A helical minibinder against a Bifidobacterium tail assembly chaperone

The binder covered a largely helical face of a tail assembly chaperone from Bifidobacterium, where leucines, methionines and phenylalanines lay among charged side chains and flanking loops. It had 72 residues and met this surface with two helices.

Target sequence: MTAKKNDTETPKKEFPETFGQLVEEYPELKGLPELVPARDFNAEQSADFTVLLTLLDTQMPGLDAKDDPMDAALLVARVVSISNDFYKGLAKDEKAYEQWATGRDGNVLFSAFLALSMFYRVELGKSEASRTPTETARSN

Starting binder: ERERERERRRREIRREARDLLKVIKPIMRMFRKLLGKSLSGFGPPDEEDLVEFLELLEEFQEADDKLNEALA

Predicted starting complex, target first:
Amino acid sequence: MTAKKNDTETPKKEFPETFGQLVEEYPELKGLPELVPARDFNAEQSADFTVLLTLLDTQMPGLDAKDDPMDAALLVARVVSISNDFYKGLAKDEKAYEQWATGRDGNVLFSAFLALSMFYRVELGKSEASRTPTETARSN
Amino acid sequence: ERERERERRRREIRREARDLLKVIKPIMRMFRKLLGKSLSGFGPPDEEDLVEFLELLEEFQEADDKLNEALA
């Protein structure tokens, strides 16, 4: 067994396993009201989430072709608009959600929604895995 | 002197905006990479890629903070 190899002062980063950990890592999400968790998605919400991820994937215009601040601003606006439509629908208290989303910097919402989207993608994958137990898994 | 200060602020704002744009591209490339594995298959995304994605989002927020300070 070798000694620890990590640099001192550098905490090891892990992807958050719970929403609370996500907010601790991502203070931009602080105050976000309760949303329907991925494990509780109904069929429509699951399909709408796939649509969200697909739409976000297609919002990468020719940014790689040129460095244009207007194109970046438009991308930010589109990501925020598309994501807000979906997550507003997951809010258990829509009014509280709208208050959280109001008056915020678009760049803050951009990163917050991308973090949320990846968290939900990971969580939905975990939920799917728990629904397909194997004989090997039960033997352990 | 006031004009020189305004020009300095404008250059700072342009620099900070350019730095912010530079982070958006890697963010979206990593997002698409992580989605591609999810949409075509299954299983969890690569943990190292997930961590890198969050680090890019943190870098983006640091750049946005600097831009907002320059605008203030």

All structures and changes in binding were computed, not measured. Each mutant was compared with the parent, the best design up to that point. Mutated residues belong to the binder, and the residues they touch belong to the target.

Phe53Tyr/Leu57Ala altered two neighbors on the second helix. Phe53 had rested on target Leu114 and Met118, and Leu57 on Tyr26, Ser111, Leu114 and Ala115. Predicted affinity fell sharply, and the mutant could not be placed reliably on the target. A buried hydroxyl, a cavity left by alanine, or both may have been responsible.

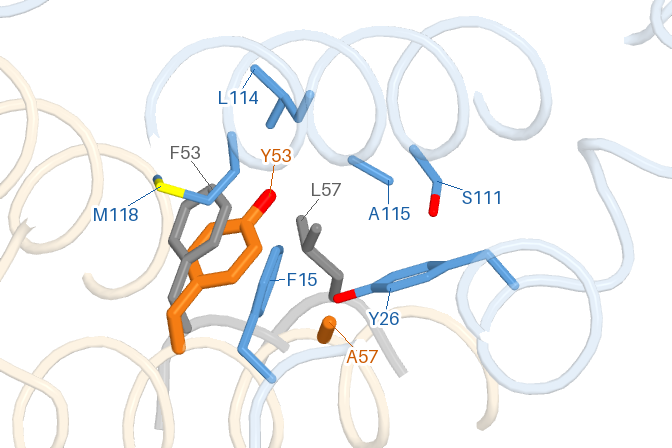
Phe53Tyr/Leu57Ala near target Tyr26, Leu114 and Met118, with old side chains gray, new ones orange and target residues blue. Each close-up shows one of several predicted models, with close polar atoms joined by dashes; the description keeps to bonds found in a majority of the models.

In Leu21Ala/Ser38Leu, on the first helix, the leucine had lain against Asp67 and Ala72, and the serine had hydrogen-bonded to Arg121. Predicted affinity rose, and this mutant became the parent. Ala21 only grazed the target, Leu38 reached Leu53 and Thr54, and binder Ile24 settled against Ala72. Added nonpolar contact may have helped, though neither mutation was tried alone.

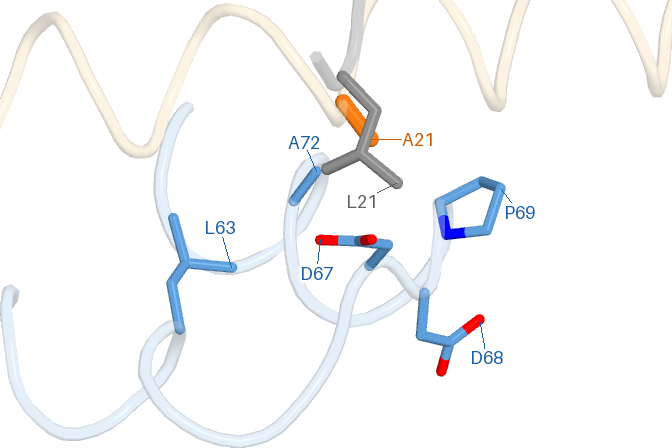
Leu21Ala beside target Asp67, Pro69 and Ala72.

Ala21Ser/Arg32Gln/Leu35Gln replaced that alanine, an arginine salt-bridged to Asp57, and a leucine resting on Leu53. The result was a fall in predicted affinity. All three new residues formed hydrogen bonds, to the Asp67 backbone, Asp57 and the Leu53 backbone respectively, but these probably did not repay the lost charge pair and nonpolar surface.

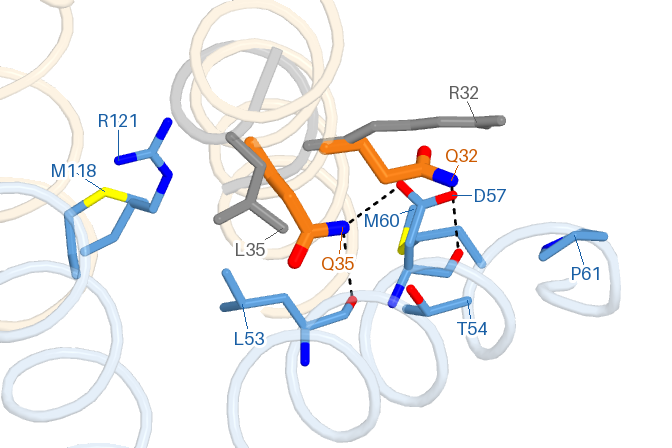
Arg32Gln/Leu35Gln near target Leu53, Asp57 and Met60.

Gln61Asn shortened a side chain that had touched Glu28 and Val108 and hydrogen-bonded to Ser111 and the Asn107 backbone. Predicted affinity held steady, and the parent was kept. Asparagine retained the Ser111 bond and added one to Tyr26, apparently an even trade.

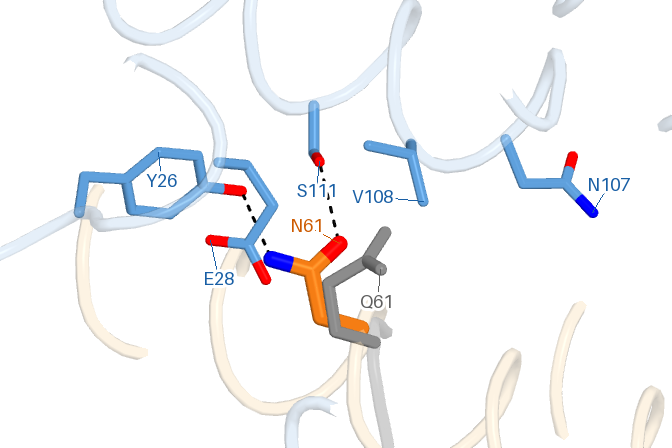
Gln61Asn among target Tyr26, Glu28 and Ser111.

Glu47Arg/Phe53Ala exchanged a glutamate bonded to the Phe15 backbone and the ring lying on Leu114 and Met118. There was a steep fall in predicted affinity. Arg47 found no stable partner, and Ala53 reached only Met118. Both substitutions of Phe53 had now accompanied large losses, suggesting that the ring mattered, although each came with another mutation.

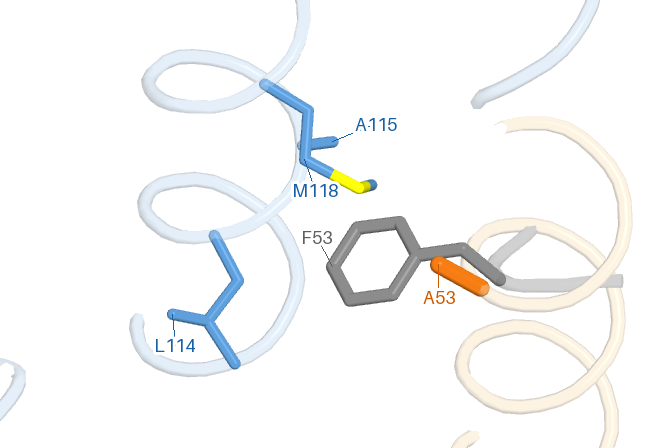
Phe53Ala beside target Leu114 and Met118.

In Lys22Glu/Leu35Ile/Glu58Leu, Lys22 had touched Asp67, Leu35 had touched Leu53, and Glu58 had paired with Lys13 while lying near the like-charged Glu25. Predicted affinity scarcely moved, so the parent stayed. Ile35 added contact with Asp57 and Leu58 met Tyr26, perhaps offsetting the lost salt bridge and the repulsion between Glu22 and Asp67.

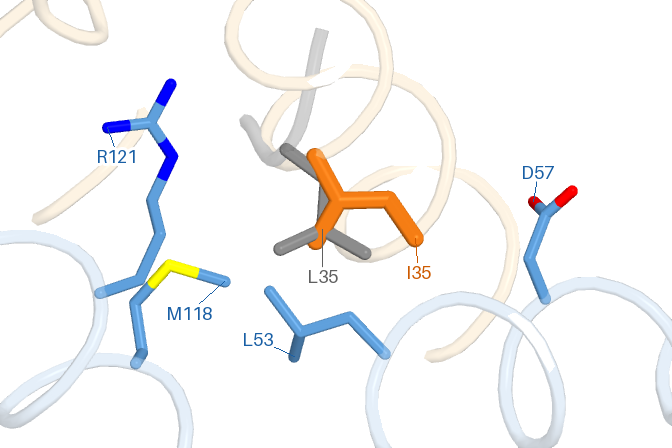
Leu35Ile near target Leu53 and Asp57.

Leu39Asn changed a residue near the end of the first helix that had no lasting target contact. Predicted affinity rose, and the mutation was carried forward. Asn39 hydrogen-bonded to Arg121, as did the backbone of binder Leu38. An idle nonpolar side chain had become a polar partner for the arginine, which probably anchored this end of the helix.

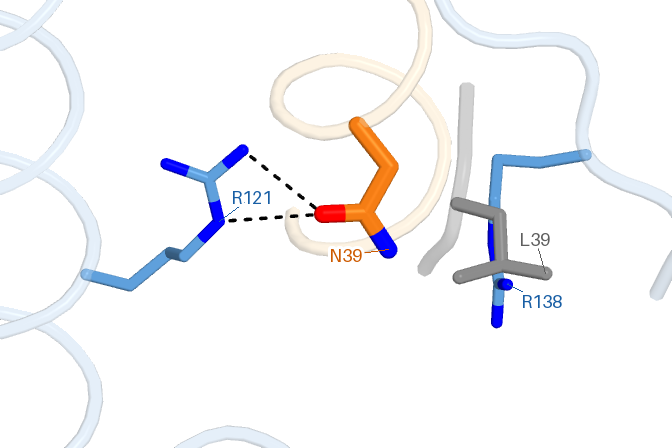
Leu39Asn near target Arg121, with the old binder laid onto the new pose.

Leu20Tyr/Val51Leu/Asn68Gln enlarged three residues: Leu20 had brushed Asn107, Val51 had rested on Lys13 and Glu14, and Asn68 had hydrogen-bonded to Asp105. This mutant fell below the parent in predicted affinity. Tyr20 reached Ala72 and bonded to Asn107, and Leu51 added Phe15, but Gln68 lost the Asp105 bond, one possible cost.

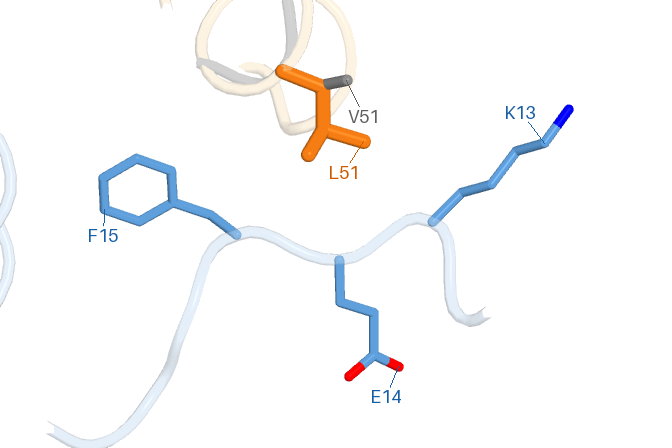
Val51Leu against target Lys13, Glu14 and Phe15.

Gln61Asn was tried on the current parent, whose glutamine still bonded to Ser111 and the Asn107 backbone. Predicted affinity was essentially unchanged, and glutamine stayed. Asn61 bonded to Tyr26, Glu28 and Ser111, so this polar site seemed to accommodate either amide.

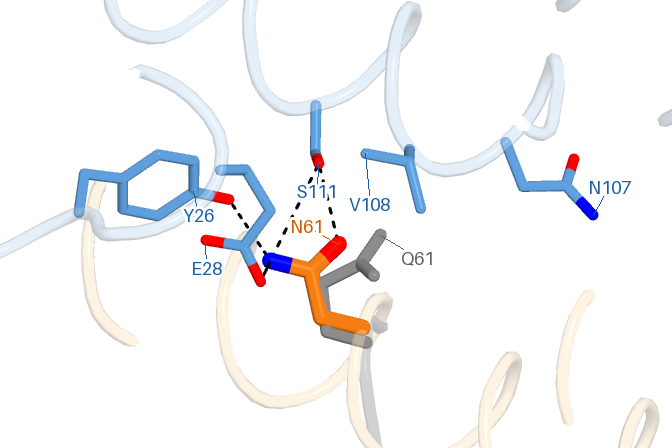
Gln61Asn with target Tyr26, Glu28, Asn107 and Ser111.

Leu20Tyr/Arg32His/Leu54Phe replaced the leucine near Asn107, the arginine paired with Asp57, and a leucine on Phe15 and Pro16. Predicted affinity remained level, and none was adopted. Tyr20 again bonded to Asn107, His32 kept a hydrogen bond to Asp57, and Phe54 extended to Leu22, Tyr26 and Ala115. The extra aromatic contact may have balanced the missing salt bridge.

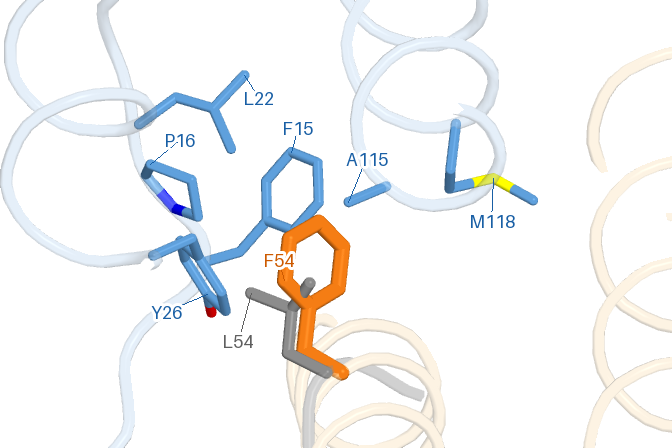
Leu54Phe among target Phe15, Pro16, Leu22 and Tyr26.

Ala17Glu/Arg18Trp/Arg29Tyr lay along the first helix, where Ala17 had touched Pro69, Arg18 had skimmed Asp67 and Pro69, and Arg29 had just reached Met60. A rise in predicted affinity made this the new parent. Glu17 stayed on Pro69, Trp18 covered Asp67, Asp68 and Pro69, and Tyr29 lay across Met60, Pro61 and Leu63, bonding to the backbones of the latter two. Broad rings plausibly fitted this loop better than flexible arginines, though the three mutations were not separated.

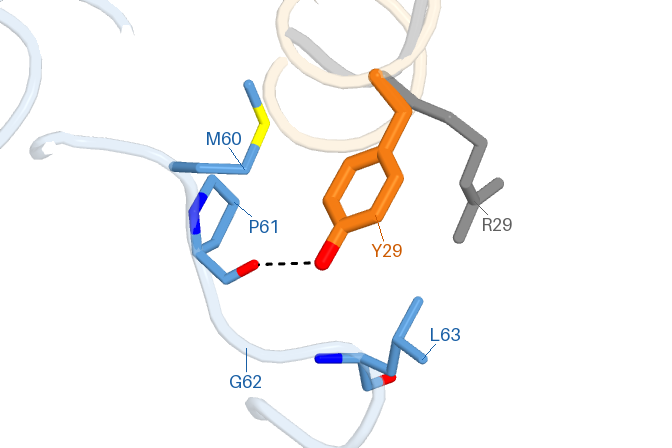
Arg29Tyr beside target Met60, Pro61 and Leu63.

Leu54Phe then appeared alone, replacing the leucine on Phe15 and Pro16. It left predicted affinity about where it was and was not kept. The ring reached Leu22, Tyr26, Ala115 and Met118 but left Pro16, while binder Leu57 lost Tyr26. Packing seemed to be redistributed more than improved.

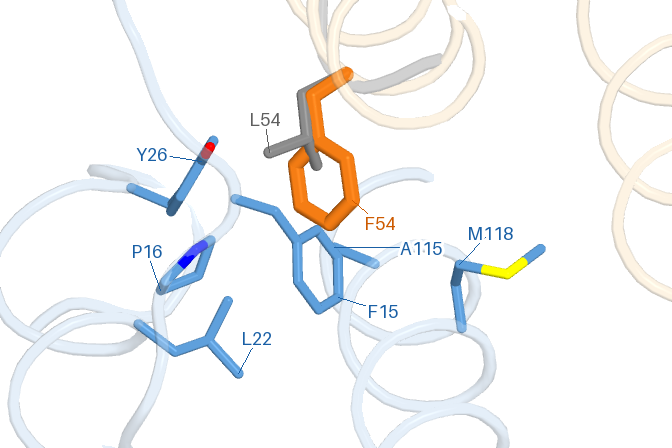
Leu54Phe near target Phe15, Tyr26 and Met118.

Phe31Thr/Asn39Ser/Val51Ser shrank three side chains. Phe31 had nestled among Leu56, Leu114, Ser117 and Met118, Asn39 had bonded to Arg121, and Val51 had covered Lys13 and Glu14. Predicted affinity fell far below the parent's. Thr31 and Ser51 made only glancing contact, and Ser39 lost the arginine. Emptying the nonpolar site was a likely cause, but its share could not be isolated.

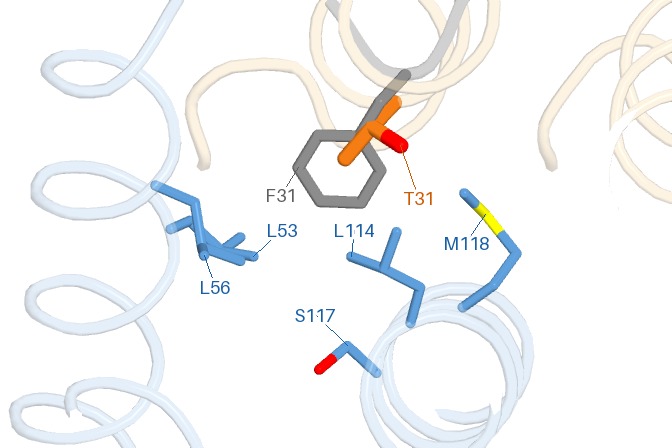
Phe31Thr near target Leu56, Leu114 and Met118.

Glu17Gly/Tyr29Gln removed the glutamate on Pro69 and the tyrosine spanning Met60, Pro61 and Leu63. Predicted affinity fell. Gly17 hardly reached Pro69, and Gln29 kept only Met60, without the backbone bonds. The hold on the loop had probably loosened, and glycine may also have destabilized the helix.

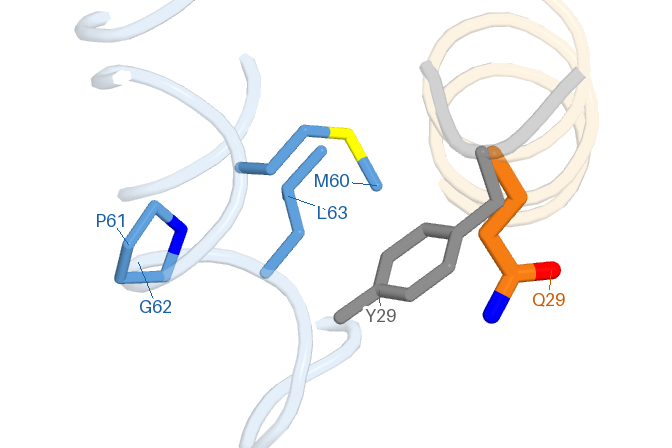
Tyr29Gln beside target Met60, Pro61 and Leu63.

Leu20Tyr/Gln61Asn changed the leucine at the edge of Asn107 and the glutamine bonded to Ser111 and the Asn107 backbone. The fall in predicted affinity was large. Tyr20 met Ala72, Ala73 and Asn107, and Asn61 bonded to Tyr26, Glu28 and Ser111, but binder Trp18 lost its contacts with Asp67, Asp68 and Pro69. Both mutations had been tolerated in earlier parents, so the cost may have come from dislodging the more recently acquired tryptophan.

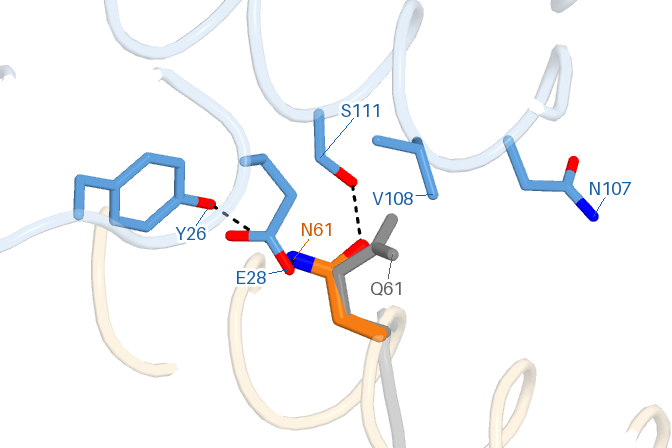
Gln61Asn near target Tyr26, Glu28 and Ser111.

In Arg14Glu/Leu54Phe/Gln61Asn, Arg14 had lacked a steady partner, Leu54 had touched Phe15 and Pro16, and Gln61 had bonded to Ser111 and the Asn107 backbone. No clear change in predicted affinity followed, and the parent stood. Glu14 stayed free, Phe54 spread as before, and Asn61 bonded to Glu28 and Ser111. Asparagine was thus tolerable in this parent too, casting suspicion on Tyr20, or the pairing, in the preceding mutant.

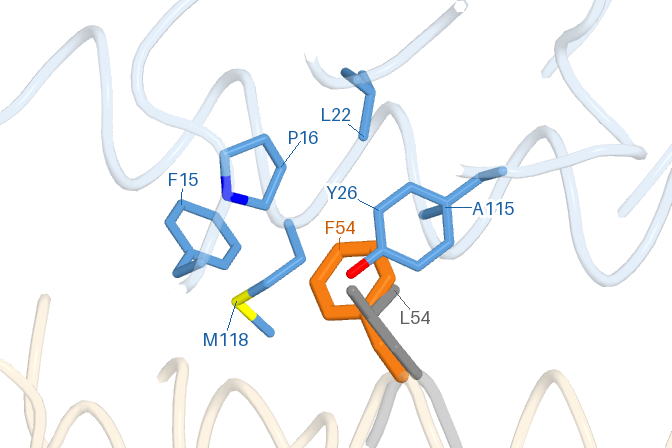
Leu54Phe with target Phe15, Leu22, Tyr26 and Ala115.

Leu38Glu/Val51Phe replaced a leucine that by now rested on Arg121 and Val122, and the valine on Lys13 and Glu14. Predicted affinity fell steeply. Phe51 kept the valine's partners and added Lys12, but Glu38 made no stable contact despite the nearby arginine, and binder Asn39 lost its bond to Arg121. The anchor at the helix end had probably come undone.

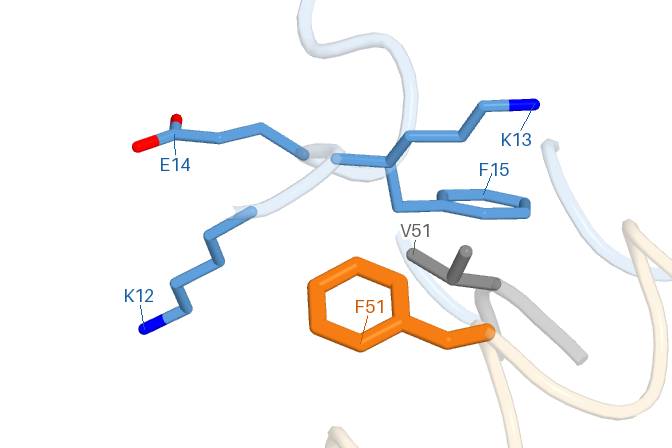
Val51Phe against target Lys12, Lys13 and Glu14.

The best design carried Ala17Glu/Arg18Trp/Leu21Ala/Arg29Tyr/Ser38Leu/Leu39Asn. Its predicted affinity was far above that of the starting binder, and its interface was modelled with confidence.

Final binder: ERERERERRRREIRREEWDLAKVIKPIMYMFRKLLGKLNSGFGPPDEEDLVEFLELLEEFQEADDKLNEALA

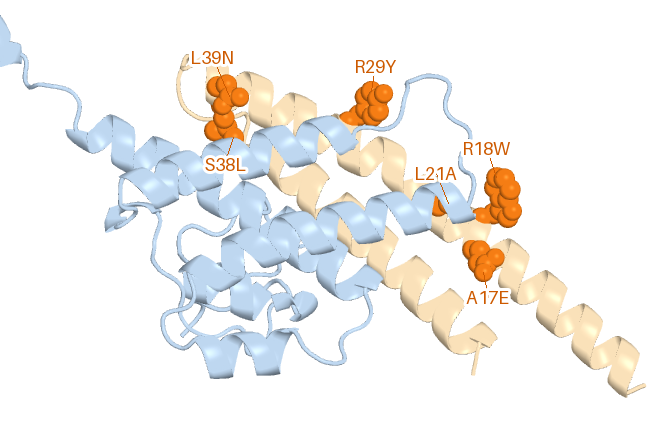
The whole final complex, with the target pale blue, the binder pale orange and side chains that differ from the start as orange spheres.

For this target, the predictions favored a nonpolar center, with binder Phe31, Phe53 and Leu57 covering the surface around target Leu114 and Met118. At one end, they favored aromatic residues at binder positions 18 and 29 against the loop running from target Pro61 to Pro69, with a small residue at 21. At the other, they favored binder Leu38 for packing and Asn39 for hydrogen bonding at target Arg121. Binder Arg32 supplied a salt bridge to target Asp57, while position 54 accepted leucine or phenylalanine and position 61 generally accepted either amide.

The changes to avoid, judging mostly from combined mutations, were small or polar replacements in the center, a negative charge at binder position 38, loss of the ring at 29, and tyrosine at 20 alongside Trp18. Extra contacts did not by themselves raise predicted affinity, and all the adopted mutations lay on the first helix, at the margins of an intact nonpolar center.